The target was a putative serine/threonine kinase from Entamoeba, possibly a single domain of that protein.

Target sequence: MMMTNMTFTKGIETPKYMAPEVLNRQHYKMRSDIYSFSITMLQIITWQDPFPKTLYPHPWDIADTITTGKRTNIIKEVQEDIKEIIEKSWQQELNKRLITINEIVRMLERIENT

Starting minibinder sequence: PSLSQALIELARSPGTPEYRRYRRKADLYVDRRDIRRSLRSPVKHFLFVKRLAALGDRPSEAQVDRARREVEAQ

Predicted complex (target, then binder):
């Protein structure tokens, strides 16, 4: 049995009832991981919380800002070449967040060599 | 290591337990003023997170301070 983040109950796991994005879960997970990586990169580079409690006292305040497409101004502190990687990685819509881990690595290797 | 090399190491770990530990450690300590004052570069931030990830889920304050001091000295 293939292990996933959730084991589907028997008799309900037939694929004909699953949405396309559920069936493409690995590709969706990758693009979600790309977003998470962008936030992690930003936190480590700037050592600032992109969602400070003074502005986002509750978790739904954070969720509201992310789901409306707003992004932290901390990005302005990041050097331009890395800023480009982060901005491609946190595009609001999945069909616009097309950067891959391999492309991120290639972009970083290019920066290393300049 | 350079910042690019540190970020490449991080980039090759998404979806792994190691990446999740890095993210958790950054999130837990990003508000610490002693860390912010002491570690003044992105490379030192990465090295600190990496040391904290190696210490397990709940490092003592002494372990955290030792990690900070050792990274600062680099």
């Amino acid at each position: 049995m293939m292990m996933t983040n959730m084991t589907f109950t028997k008799g309900i796991e037939t694929p004909k009832y699953m949405a396309p994005e559920v069936l493409n879960r690995q590709h969706y997970k990758m693009r979600s991981d790309i977003y998470s990586f962008s936030i992690t990169m930003l936190q480590i580079i700037t050592w600032q919380d992109p969602f400070p409690k003074t502005l986002y006292p509750h978790p739904w305040d954070i969720a509201d800002t992310i789901t409306t497409g707003k992004r932290t101004n901390i990005i302005k502190e990041v050097q331009e070449d890395i800023k480009e990687i982060i901005e491609k990685s946190w595009q609001q819509e999945l069909n616009k967040r097309l950067i891959t881990i391999n492309e991120i690595v290639r972009m970083l290797e290019r920066i290393e060599n300049t | 290591p350079s910042l690019s090399q540190a970020l490449i190491e991080l980039a090759r770990s998404p979806g792994t337990p190691e990446y999740r530990r890095y993210r958790r450690k950054a999130d837990l300590y990003v508000d610490r003023r002693d860390i912010r004052r002491s570690l003044r570069s992105p490379v030192k931030h990465f090295l600190f997170v990496k040391r904290l990830a190696a210490l397990g889920d709940r490092p003592s304050e002494a372990q955290v301070d030792r990690a900070r001091r050792e990274v600062e000295a680099q």

The structures and binding effects described here were all predicted by computation, and none was measured.

The first trial introduced Asp27Pro into the binder's second helix, and the substitution was predicted to be severely damaging. Both aspartate and proline only grazed target Gln43, but elsewhere binder Tyr29 and Ile35 lost their contacts with target Trp47, while binder Tyr22 settled against target Thr40 and Ile44. Proline cannot donate a backbone hydrogen bond, so it probably distorted the helix. The starting sequence remained the working design.

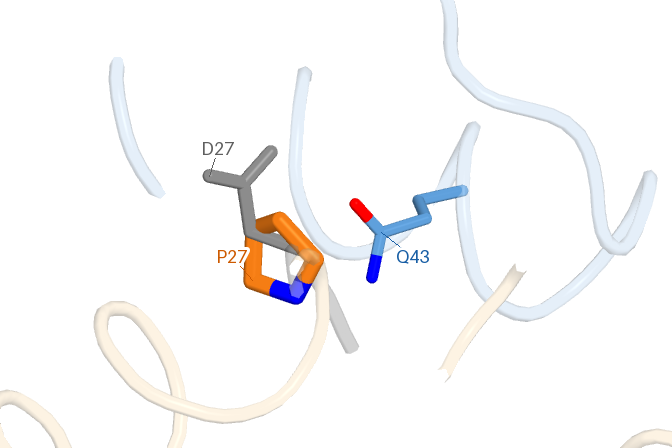
Asp27Pro beside target Gln43, with the old side chain in gray, the new one in orange and the target's residues in blue. Only one of the repeated predictions is pictured each time, with dashes for its possible hydrogen bonds; the description keeps to bonds found in a majority of the models.

Pro14Tyr, in the loop after the binder's first helix, was expected to enhance affinity. Proline had scarcely reached target Phe37 and Ile101. Tyrosine packed against both and against target Asp33, to whose side chain and backbone it also formed hydrogen bonds. Other contacts shifted, with gains at target Ile44 and losses at Ile45 and Trp47. The likely benefit was that a larger side chain covered a mostly nonpolar patch that proline had left open. This variant became the working design.

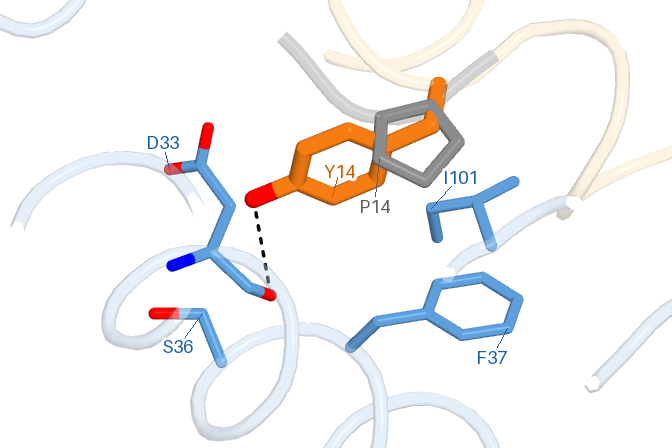
Pro14Tyr with target Asp33, Ser36, Phe37 and Ile101.

In the binder's fourth helix, Leu52Phe was predicted to impair binding. Neither residue made steady contact with the target, yet the arrangement around target Trp47 changed: binder Ala26 and Tyr29 gained packing there, while binder Arg36 and Pro42 lost it. The bulkier ring may have disturbed the binder's own packing, although the contacts did not establish a cause. Leucine was retained.

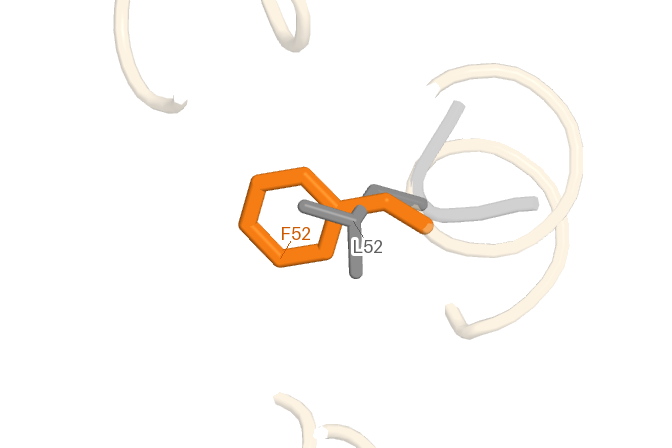
Leu52Phe, with no target residue near enough to be drawn.

Pro42Ile, at the start of the same helix, was predicted to be strongly deleterious. In the working design, the proline rested against target Trp47; with isoleucine, the binder could not be placed reliably on the target. Proline suits the first turn of a helix, and its compact, rigid ring may have provided a fit that a branched side chain could not. The substitution was discarded.

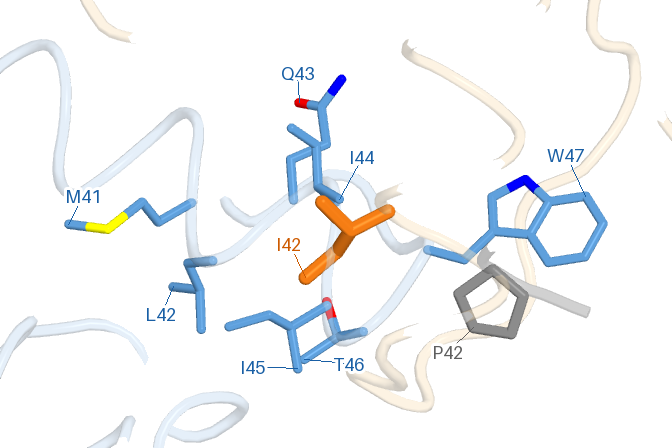
Pro42Ile laid onto the earlier design's pose, with target residues including Ile44, Ile45 and Trp47.

The adjacent loop substitution, Ser41Met, was expected to reduce affinity sharply and was not kept. Serine had made only marginal contact with target Trp47, and the variant yielded no dependable model of the complex. A serine just before a helix often caps it by accepting a hydrogen bond from the backbone. Methionine is poorly suited to that role, so the cost may have been structural.

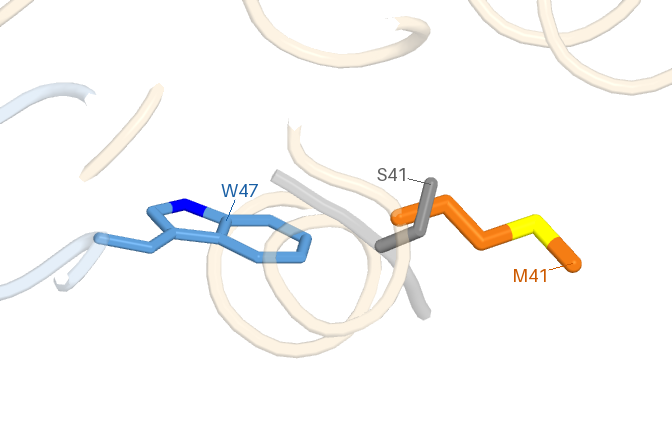
Ser41Met laid onto the earlier design's pose, near target Trp47.

Pro42Phe was predicted to impair binding severely and was also set aside. Where proline had packed against target Trp47, phenylalanine left the binding arrangement uncertain. Both a branched and an aromatic replacement had now fared poorly, suggesting that this position depended on proline's small size or backbone constraint, and that hydrophobicity alone was insufficient.

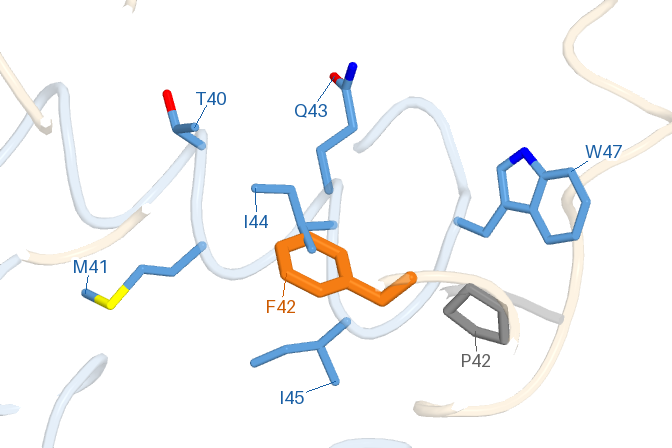
Pro42Phe laid onto the earlier design's pose, with target residues including Met41, Ile44, Ile45 and Trp47.

Ala11Asp, in the binder's first helix, was predicted to be highly damaging. Alanine had packed against target Phe37, close to Met41, Val105 and Leu108, and the variant had no well-defined bound position. Burying a carboxylate among such nonpolar side chains would strip it of water without supplying a partner, a plausible reason for the result. Alanine stayed in the working design.

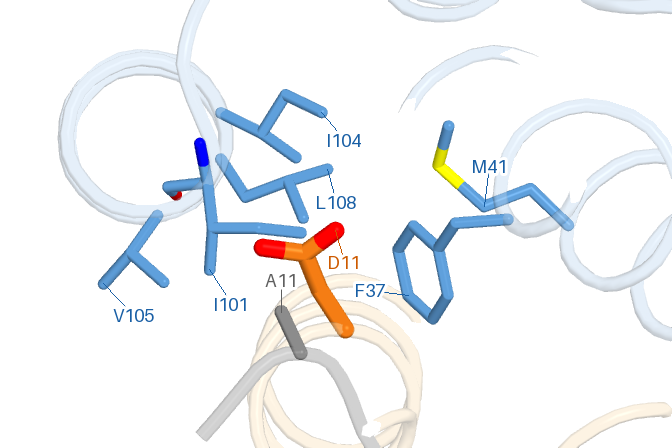
Ala11Asp laid onto the earlier design's pose, with target residues including Phe37, Met41, Val105 and Leu108.

His45Arg, in the binder's fourth helix, was predicted to improve binding. Histidine had packed against target Trp47 and formed a hydrogen bond to it. Arginine kept the packing but bonded instead to the backbone of target Ile45. Farther away, binder Ser4 and Arg23 gained hydrogen bonds to target Glu112 and Ser36, respectively, while binder Val30 lost its backbone bond to target Trp47. Arginine's length probably let it lie along the tryptophan while reaching a backbone carbonyl, though the wider adjustments may have contributed. The substitution joined Pro14Tyr in the working design.

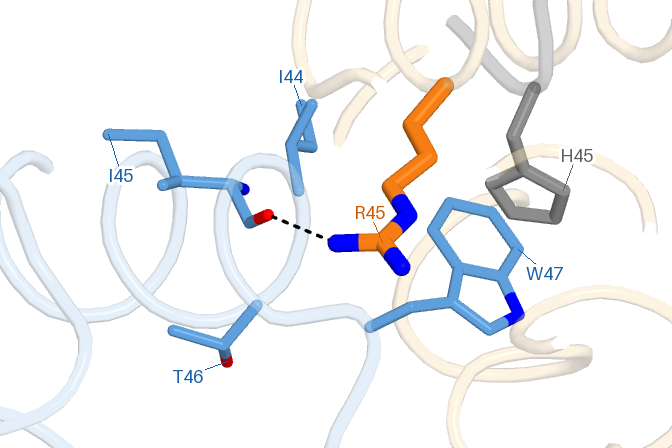
His45Arg with target Ile44, Ile45, Thr46 and Trp47.

In the loop after the binder's first helix, Tyr14Ile was predicted to be neutral. Isoleucine gave up the hydrogen bond to target Asp33 but still packed against Asp33, Phe37 and Ile101, amid a mixture of gains and losses elsewhere. This suggested that tyrosine's advantage over proline came mainly from covering the patch, with its hydroxyl group dispensable. With no clear gain, tyrosine was kept.

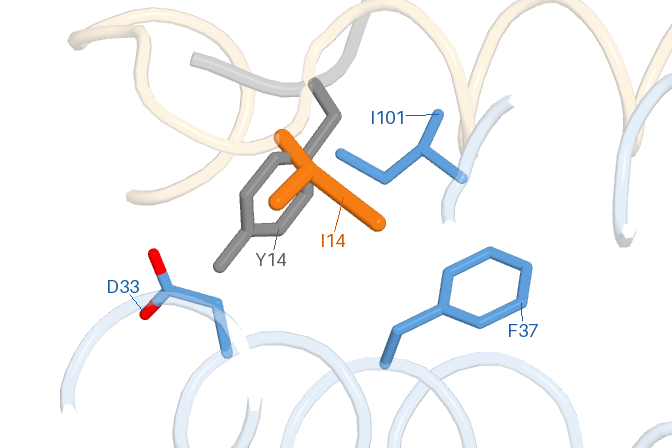
Tyr14Ile with target Asp33, Phe37 and Ile101.

Arg36Ala, in the binder's third helix, was predicted to be tolerated, with no clear advantage, and was not adopted. Arginine had formed a salt bridge with target Glu77, bonded to the backbone of Thr46 and packed against Trp47 and Gln48. Alanine preserved only the Trp47 contact. Binder Arg45 gained a hydrogen bond to the backbone of target Thr46, which may have offset part of the loss.

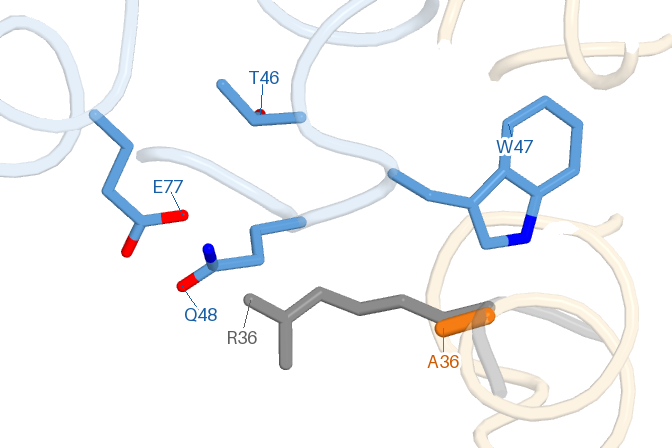
Arg36Ala with target Thr46, Trp47, Gln48 and Glu77.

Little change in affinity was expected from Tyr19His, in the binder's second helix. Tyrosine had packed against target Phe37 and Thr40 and formed a hydrogen bond to the latter. The smaller histidine touched only Phe37, and binder Arg23 lost its bond to target Ser36. A ring against Phe37 therefore appeared sufficient here. The working design kept its tyrosine.

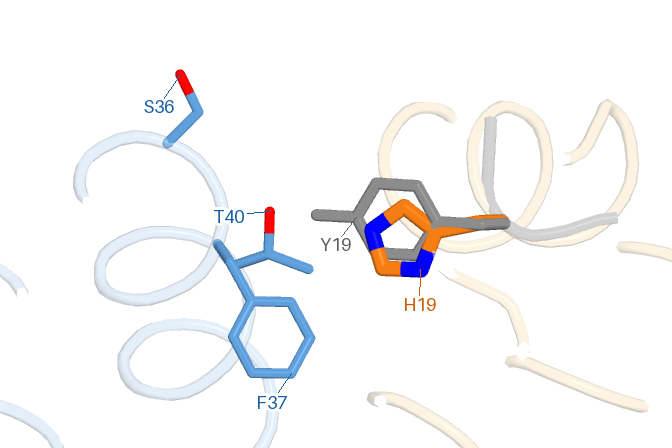
Tyr19His with target Ser36, Phe37 and Thr40.

Arg36Leu was predicted to be neutral and was not carried forward. Like alanine, leucine contacted target Trp47 but lost arginine's interactions with Thr46, Gln48 and Glu77. Binder Val49 also slipped away from target Ile44. The polar contacts of arginine seemed to contribute little overall, perhaps because water competed for the same partners.

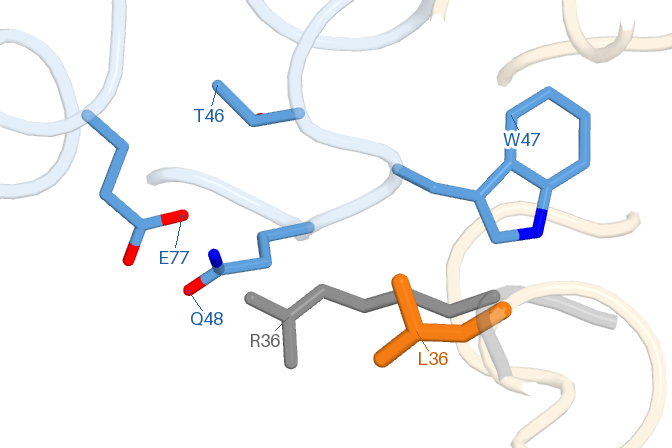
Arg36Leu with target Thr46, Trp47, Gln48 and Glu77.

In the binder's first helix, Arg12Val left predicted binding essentially unchanged. Arginine had packed against target Val105 and formed a salt bridge with Glu109, whereas the short, uncharged valine merely brushed Val105. This ion pair, too, appeared dispensable, as solvent-exposed ones often are. The working design was left as it stood.

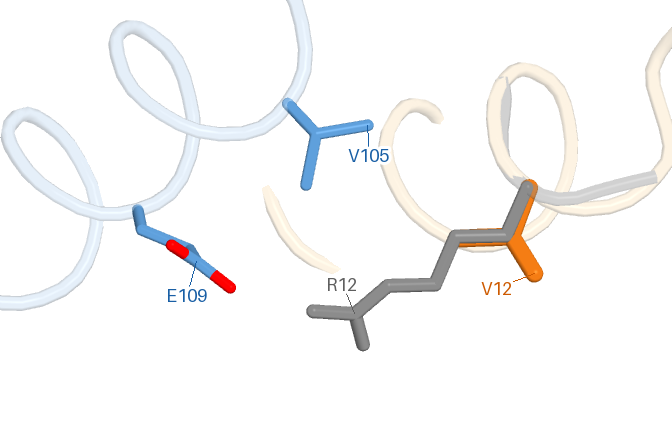
Arg12Val with target Val105 and Glu109.

Arg36Ile was predicted to be tolerated, without enough benefit to replace arginine. Of arginine's contacts, isoleucine retained only the packing against target Trp47, while binder Tyr29 and Asp31 made new contacts with that tryptophan. Alanine, leucine and isoleucine had thus all performed much like arginine, implying that neither charge nor size was critical among these residues.

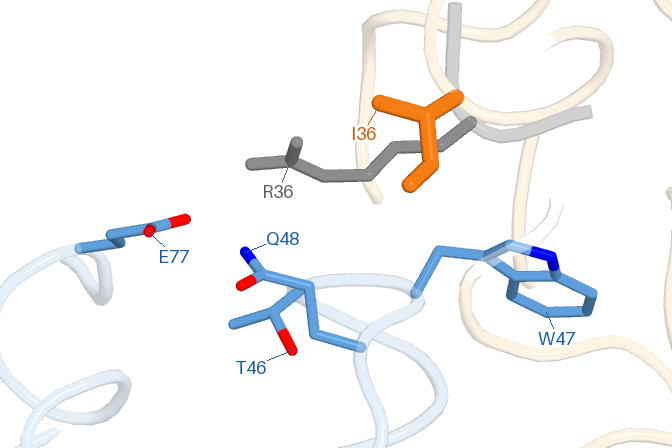
Arg36Ile with target Thr46, Trp47, Gln48 and Glu77.

Asp27Glu, in the binder's second helix, was expected to have no appreciable effect on affinity and was not adopted. The longer acid, like aspartate, only skimmed target Gln43. Binder Asp31 came close to the similarly charged target Asp49 without an evident penalty. The contrast with Asp27Pro supported the inference that this position mattered chiefly for maintaining the helix.

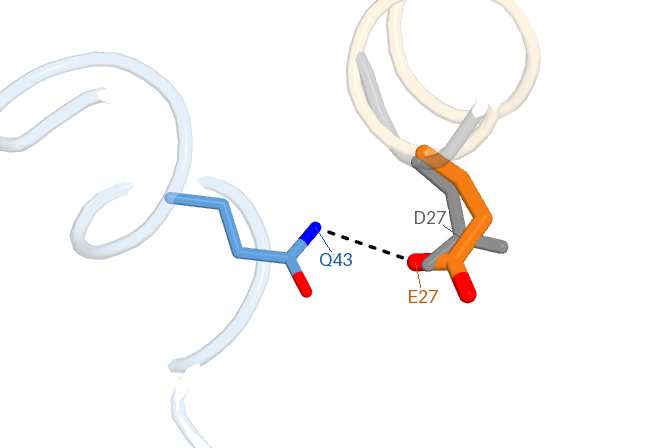
Asp27Glu beside target Gln43.

Val30Ala, in the loop after that helix, was predicted to be neutral. Valine had packed against target Gln43, Trp47, Gln48 and Asp49. Alanine kept the packing against Gln43 and Trp47 and formed a backbone-to-backbone hydrogen bond with Gln48, which may have compensated for its smaller surface. Valine remained in place.

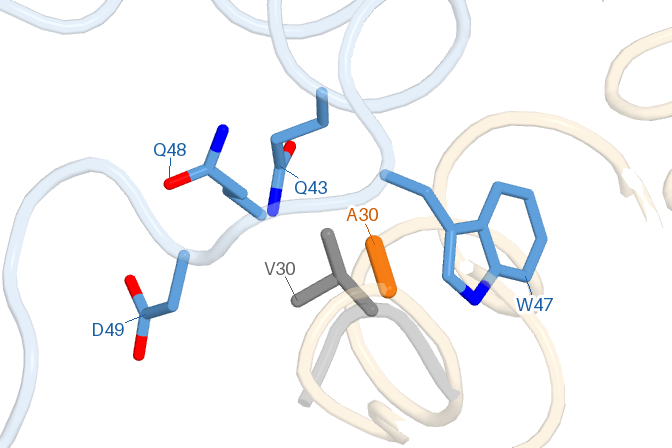
Val30Ala with target Gln43, Trp47, Gln48 and Asp49.

The best design overall carried Pro14Tyr and His45Arg. It was expected to bind much better than the starting design, and its interface was modelled with confidence.

Final sequence: PSLSQALIELARSYGTPEYRRYRRKADLYVDRRDIRRSLRSPVKRFLFVKRLAALGDRPSEAQVDRARREVEAQ

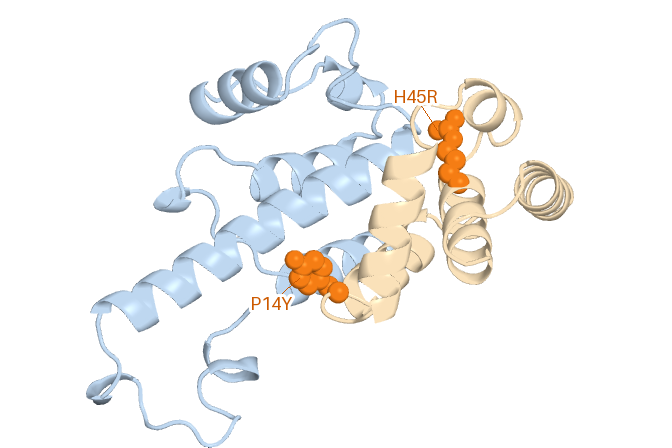
The whole final complex, with the target in pale blue, the binder in pale orange and the side chains that differ from the start as orange spheres.

For this target, the predictions favored coverage of two largely hydrophobic regions. The first, around target Phe37, Met41, Ile101 and Leu108, was met by binder Leu7, Ile8, Leu10 and Ala11, although only Ala11 among these was varied. Here the models preferred alanine to aspartate at binder position 11 and a substantial side chain such as tyrosine or isoleucine at 14, and accepted either tyrosine or histidine at 19. The second region, target Ile44, Ile45 and Trp47, was best served by arginine at binder position 45, packing on the tryptophan while bonding to the target's backbone, supported by Ser41 and Pro42.

The salt bridges from binder positions 12 and 36 appeared optional, and position 30 accepted either valine or alanine. The predictions argued against placing an acid on the hydrophobic face, inserting proline within the second helix, enlarging Leu52 to phenylalanine, or replacing the serine and proline that open the fourth helix with bulky nonpolar residues.